Student: The target is a LacI family transcriptional regulator from Burkholderiales, and the site is a mostly helical patch with a few loop residues. Its sequence is: MSEMFNPPHPGETLREDVLPSLGLQVGEVADQLGVSRVTFSRVLNGRAGISPEMALRLEKWLGEERGGSAAAWLAQQAAYDLWQARKASKGRIARVKRLKTAVNGEGLALTM

The binder is a nanobody, numbered sequentially along its chain, and it starts as: QVQLVESGGGLVQAGGSLRLSCAASGFTFSKNVFWWYRQAPGKEREWVAAISSGGRRTWYADSVKGRFTISRDNAKNTVYLQMNSLKPEDTAVYYCNVFVYSEESLFEDYWGQGTQVTVSA

Modelled complex:
């Protein structure tokens, strides 16, 4: 996928790719994960991110055959968060100056 | 309010076909995954099929793969289950199911009233 792709929130991946084939109601899934329905529903809605603890719960619950590692869930969350941050802070980041060191170019040449 | 109304059930001979419909109202149809379940007398409710919110992905229980097709029409707020090559063991009440997502409230599973499918030998 191109770098222009807007990565989905991990909750969308759960709703659209993971949960449909399980034959479980959302309340049953929350019980199996050991979290409240409200906590899990917020993740599904994209109103809460996948925390490291939730990622570990998903890893144990799904096993690698169905859903991948905790690290994979956290990487998807980080990709989503970074994309959103780029959109929200575009003007502020543009104001960050390029690294400027105390050592000018003459000091680096031929001293090595 | 959320409503699911199944229809299209009936009596059919083995080898026959039926098409079930589930008309949905009271929520944003196009943003929700839908499921079909069935329950035979004295048996536990059994998952049959699921369809993604956009309709591009579908999933089936092994017992119905190749015979049943789930589909949806987001313009008509309706989910379908085309059932072909029916067998007596497909006899059950068929239920449409959705879990409604809302930012403002607790989520609830919603079920239709069910529609009876009877497959005679």
């Amino acid at each position: 996928m191109s770098e222009m792709f807007n990565p989905p929130h991990p909750g969308e991946t759960l709703r659209e790719d993971v949960l449909p084939s399980l034959g479980l109601q959302v309340g049953e899934v929350a019980d199996q994960l050991g979290v409240s329905r409200v906590t899990f529903s917020r993740v599904l809605n994209g109103r809460a991110g996948i925390s490291p603890e939730m990622a570990l719960r998903l890893e144990k619950w799904l096993g690698e055959e169905r859903g991948g590692s905790a690290a994979a869930w956290l990487a998807q969350q980080a990709a989503y968060d970074l994309w959103q941050a780029r959109k929200a802070s575009k003007g502020r980041i543009a104001r960050v100056k390029r690294l400027k060191t105390a050592v000018n170019g003459e000091g680096l040449a031929l001293t090595m | 309010q959320v409503q699911l109304v199944e229809s299209g059930g009936g009596l059919v001979q083995a080898g026959g076909s039926l098409r079930l419909s589930c008309a949905a109202s009271g929520f944003t149809f196009s943003k929700n995954v839908f499921w079909w379940y069935r329950q035979a007398p004295g048996k536990e409710r059994e998952w049959v099929a699921a369809i993604s919110s956009g309709g591009r992905r579908t999933w089936y229980a092994d017992s119905v793969k190749g015979r049943f097709t789930i589909s949806r029409d987001n313009a008509k707020n309706t989910v379908y289950l085309q059932m072909n090559s029916l067998k007596p063991e497909d006899t059950a009440v068929y239920y449409c199911n959705v879990f409604v997502y809302s930012e403002e409230s607790l989520f609830e599973d919603y079920w239709g009233q069910g529609t009876q499918v009877t497959v005679s030998a």

How do they meet?

Tutor: Every structure and outcome here is a computed prediction, plausible but unmeasured. The binder's V33, W35, A50 and W59 surround the target's P20. In CDR2, S53 hydrogen-bonds to target E16 and R57 forms a salt bridge with target D17. In CDR3, F99, Y101 and F107 rest on the target's V26, N45 and S41, respectively.

Student: The first step makes Y101Q and F107V in CDR3. Is predicted binding better, worse, or the same as at the start?

Tutor: Better, so this becomes the running best. Glutamine loses the tyrosine's hydrogen bond to target N45. Valine, however, lies against target L44 and N45, its backbone bonding to R37 and S41, while binder S105 gains hydrogen bonds to target N45 and R47. The loop may sit closer with smaller side chains, though neither replacement is tested alone.

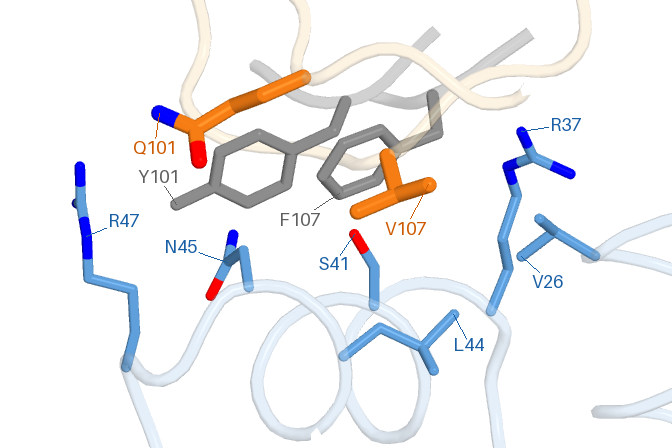
F107V and Y101Q, with old side chains gray, new ones orange, and target residues including R37, S41 and N45 blue. Throughout, dashed lines are the polar contacts of just the one model drawn; the text counts only contacts that most of the models share.

Student: What's the predicted effect of S53L, R57Y and F99Y on binding?

Tutor: Strongly negative, and the running best stays. The variant has no reliable placement, so its contacts are unknown. Removing the serine hydroxyl and arginine charge that face target E16 and D17 may hurt, as may adding a hydroxyl near its nonpolar L19 and V26.

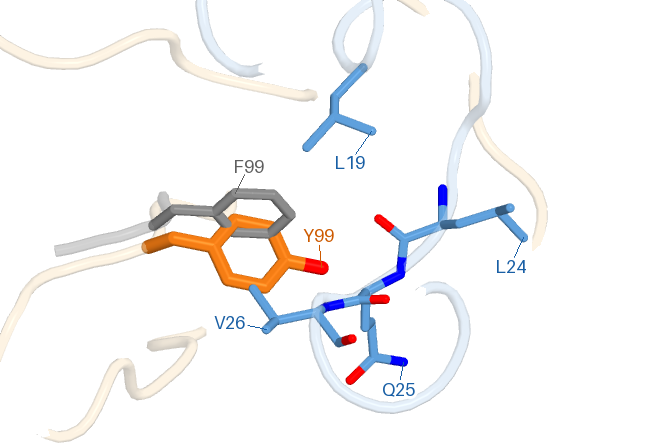
F99Y laid onto the earlier design's pose, beside target L19, Q25 and V26.

Student: Is the binder improved by F99W, Q101Y and L106A?

Tutor: It appears so in the predictions, and all three carry forward. Tryptophan keeps the contacts with target L19, Q25 and V26, reaches L44 and hydrogen-bonds to Q25. The restored tyrosine meets target R15, L44 and N45, while alanine gives up V38 and only grazes S41. The larger rings plausibly cover this partly nonpolar surface more fully.

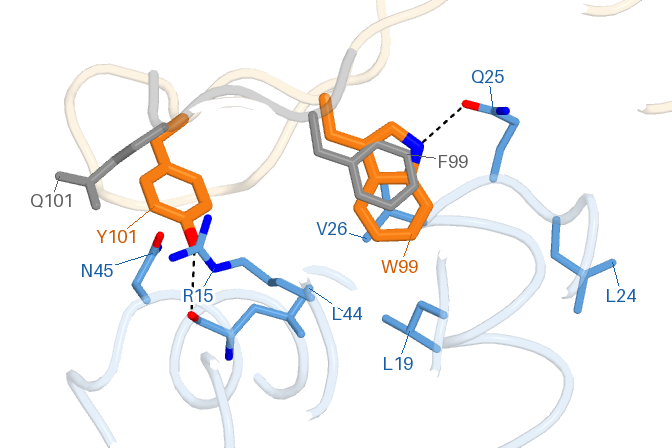
F99W and Q101Y among target R15, L19, Q25, V26, L44 and N45.

Student: With V33L and R57K, is modelled binding better, worse, or the same as for the running best?

Tutor: Worse, so neither is kept. Leucine in CDR1 extends beyond target P20 to R15 and E16, and lysine preserves the salt bridge to D17. Contacts are gained, so they don't explain the decline.

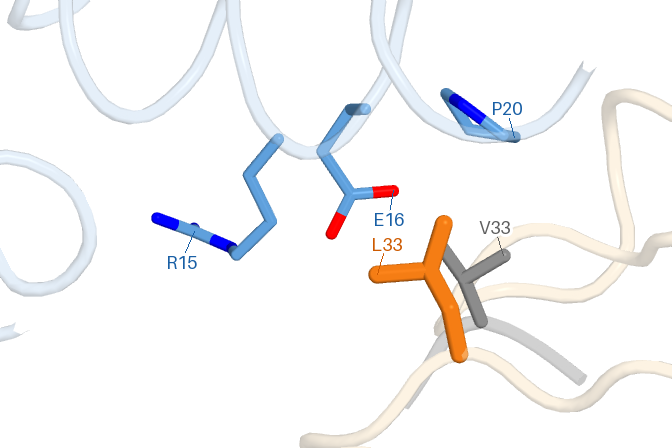
V33L next to target R15, E16 and P20.

Student: What effect are N97L and W99L expected to have?

Tutor: A strongly negative one, and both are dropped. Position 97 loses its hydrogen bond to target Q25, which a leucine side chain cannot make. At 99, leucine touches only target V26, leaving L19, Q25 and L44. It is probably too small to span that surface.

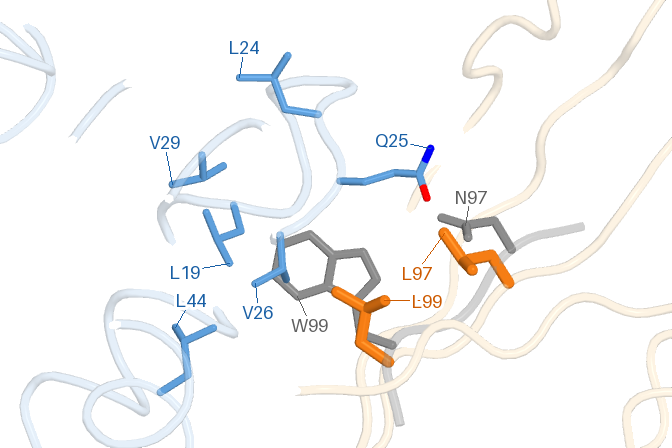
W99L and N97L near target L19, Q25, V26 and L44.

Student: Do S105E and V107Y improve predicted binding?

Tutor: It appears so, and they join the running best. Serine only brushes the target, whereas glutamate forms salt bridges with its R42 and R47. Tyrosine retains valine's packing on target V26, S41 and L44, adds R15 and N45, and hydrogen-bonds to N45, though the backbone bond to R37 goes. Complementary charge and broader packing may both contribute.

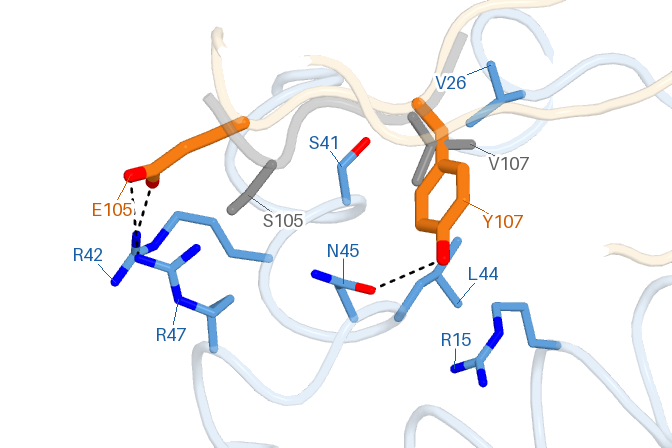
V107Y and S105E with target R15, S41, R42, N45 and R47.

Student: Is the W99E and Y107D variant predicted to be better, worse, or the same?

Tutor: Far worse, so it is set aside, and no dependable bound arrangement emerges. Both original rings cover target V26 and L44. Small, charged carboxylates are costly to remove from water and probably suit that nonpolar patch poorly.

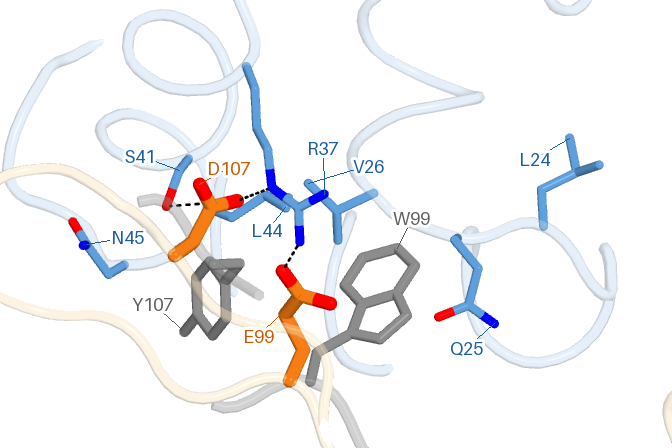
Y107D and W99E with target Q25, V26, S41 and L44.

Student: Briefly, what's the computed effect of W99K and Y107F?

Tutor: Very negative; the running best stands. Lysine lies along target Q25 and V26 and bonds to the L24 backbone, but leaves L19 and L44. Phenylalanine preserves tyrosine's packing, losing the bond to target N45 while its backbone bonds to R37. That suggests tryptophan is the greater loss, although this step doesn't isolate it.

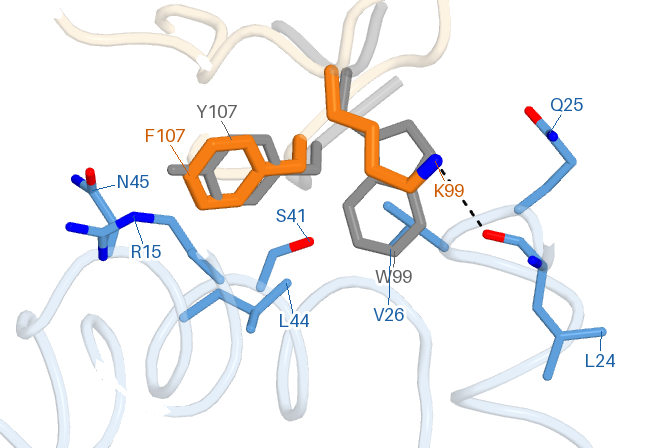
Y107F and W99K beside target L24, Q25, V26, L44 and N45.

Student: Is the design improved by R57N and W59Y in CDR2?

Tutor: It appears not; predicted binding hardly changes, so neither is adopted. Asparagine trades the salt bridge with target D17 for a hydrogen bond. Tyrosine leaves D17 but still covers target P20 and S21, and bonds to the E16 backbone. A neutral polar partner for D17 seems adequate in this pairing.

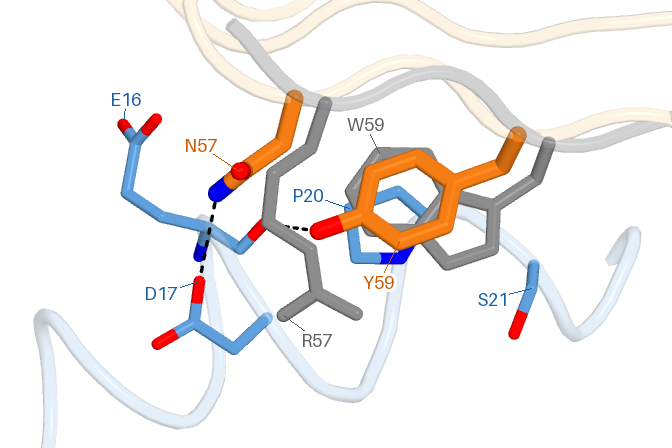
W59Y and R57N facing target E16, D17, P20 and S21.

Student: Do E108V and D109R leave expected binding better, worse, or the same?

Tutor: Far worse, with no trustworthy placement, and both are discarded. In the running best, E108 pairs with target R37, while D109 touches target Q25 and hydrogen-bonds to the V26 backbone. Removing both acids and adding a positive charge may be unfavorable at a site so rich in arginine.

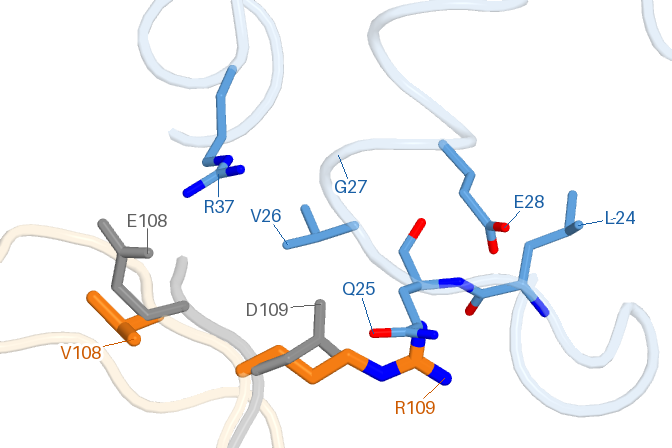
D109R and E108V laid onto the earlier design's pose, near target Q25, V26 and R37.

Student: What do R57V and D109L do to predicted binding?

Tutor: The effect is strongly negative, so neither stays. Valine loses target D17 and finds no lasting partner. Leucine still touches target Q25 but lacks aspartate's bond to the V26 backbone. Each replaces a polar group with hydrocarbon, and either loss could matter.

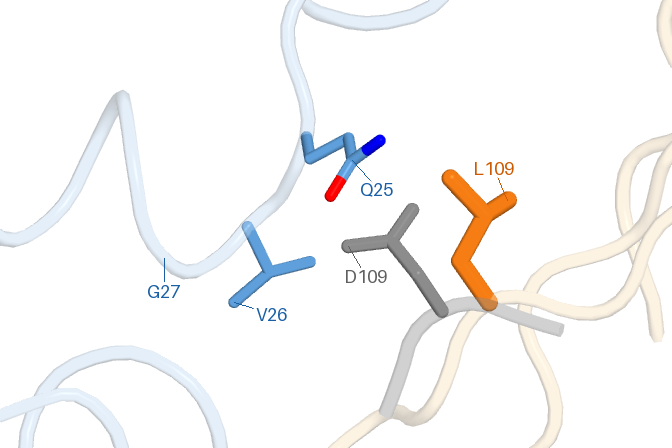
D109L alongside target Q25, V26 and G27.

Student: Does pairing S52I with D109R improve the binder?

Tutor: It appears not; modelled binding worsens greatly, and the pair is rejected. The variant cannot be placed with confidence. Binder S52 only skims target E16, and an arginine side chain cannot accept a backbone hydrogen bond as aspartate can. Suspicion falls on D109R again, though a bulkier residue at 52 could also interfere.

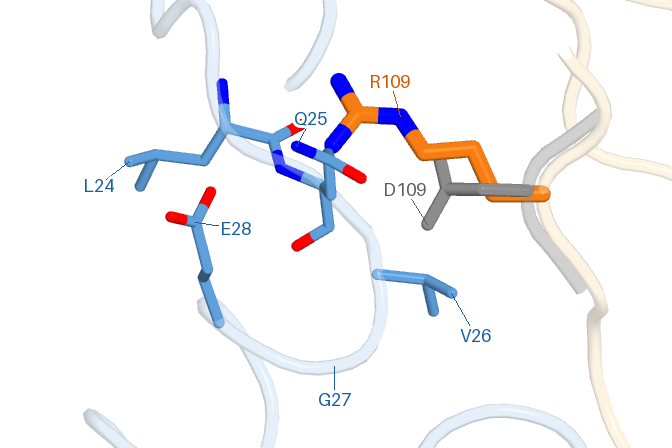
D109R laid onto the earlier design's pose, by target Q25, V26 and E28.

Student: How are W35F, W99Q and Y101N predicted to compare with the running best: better, worse, or the same?

Tutor: Far worse, and none is retained. Phenylalanine stays on target P20 but lacks the ring NH to bond to its backbone. Glutamine bonds to the target's V26 backbone yet abandons L19 and L44, and asparagine scarcely reaches N45. Binder E108 and D109 also lose their salt bridge and hydrogen bond, suggesting a wider disturbance of CDR3.

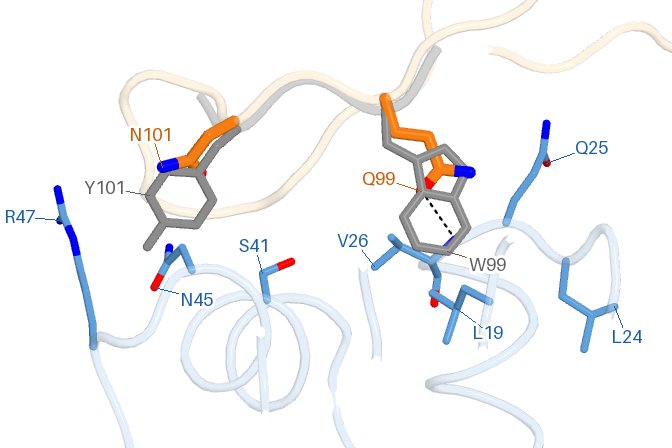
W99Q and Y101N with target L19, Q25, V26, S41 and N45.

Student: What's the expected effect of V33Y and W99I?

Tutor: Sharply negative, leaving the running best unchanged. Without a credible bound structure, the cause is uncertain. Tyrosine may crowd the space valine occupies beside target P20, and isoleucine probably cannot match tryptophan's reach from target L19 to L44.

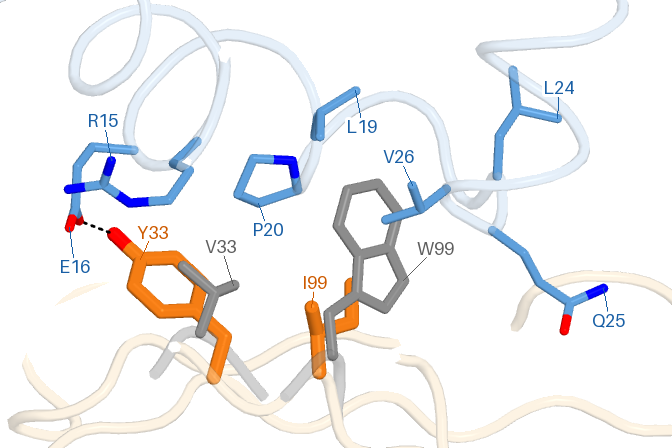
W99I and V33Y with target E16, L19, P20 and V26.

Student: Is predicted binding improved by A106Y and Y107T?

Tutor: It appears not; it worsens, so both are left behind. Tyrosine at 106 settles on target V38, which alanine only grazes. Threonine keeps target V26 and hydrogen-bonds to S41, but loses R15, L44 and N45, and binder D109 loses its bond to V26. A ring at 106 apparently doesn't make up for one removed from 107.

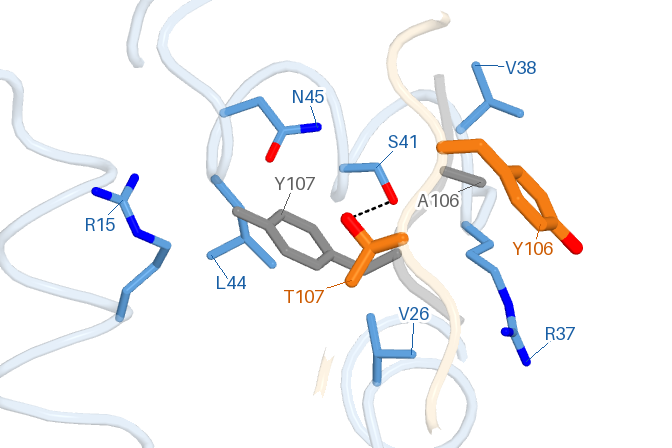
Y107T and A106Y near target V26, R37, V38, S41 and L44.

Student: Is the K31R and Y101M variant computed to bind better, worse, or the same?

Tutor: About the same, so the running best holds. In CDR1, lysine barely reaches target E16, and arginine makes no stable contact. Methionine covers target S41 and N45 as tyrosine does, although binder Y107 loses its hydrogen bond to N45. Position 101 seems not to require a ring.

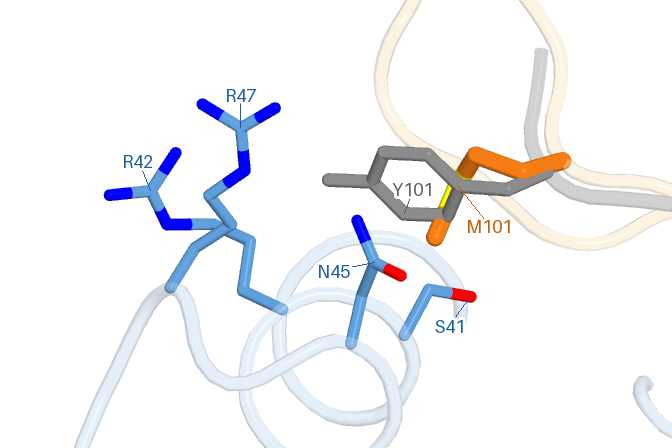
Y101M beside target S41, R42, N45 and R47.

Student: Which design is best overall?

Tutor: The one from the sixth step, predicted to bind far better than the start. It carries F99W, S105E, L106A and F107Y, with position 101 back at tyrosine: QVQLVESGGGLVQAGGSLRLSCAASGFTFSKNVFWWYRQAPGKEREWVAAISSGGRRTWYADSVKGRFTISRDNAKNTVYLQMNSLKPEDTAVYYCNVWVYSEEEAYEDYWGQGTQVTVSA

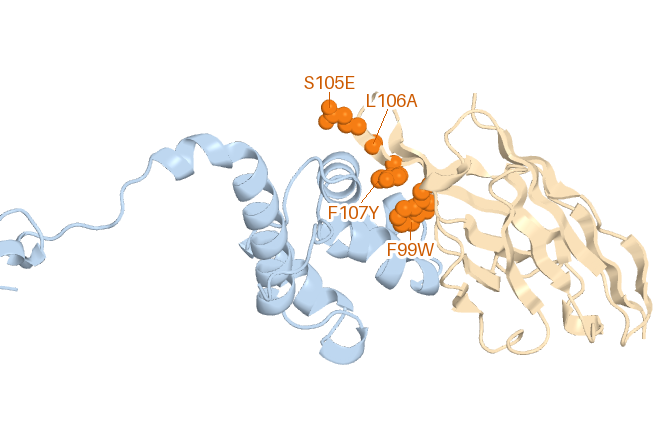
The whole final complex, with the target pale blue, the binder pale orange, and side chains that differ from the start as orange spheres.

Student: What does this target want from a binder?

Tutor: The predictions favor large aromatics, W99 and Y107, over the target's V26 and L44. Around them they favor acids: E105 for target R42 and R47, E108 for R37, and D109 for the V26 backbone. They also favor keeping V33, W35 and W59 around target P20, with polar partners at 53 and 57 for target E16 and D17. Methionine at 101 seems tolerated, as does asparagine at 57 together with tyrosine at 59.

They disfavor smaller or charged side chains at 99, small polar ones at 107, extra bulk at 33, and losing the acid at 109. Since the replacements all come in combinations, each preference at a single position remains an inference.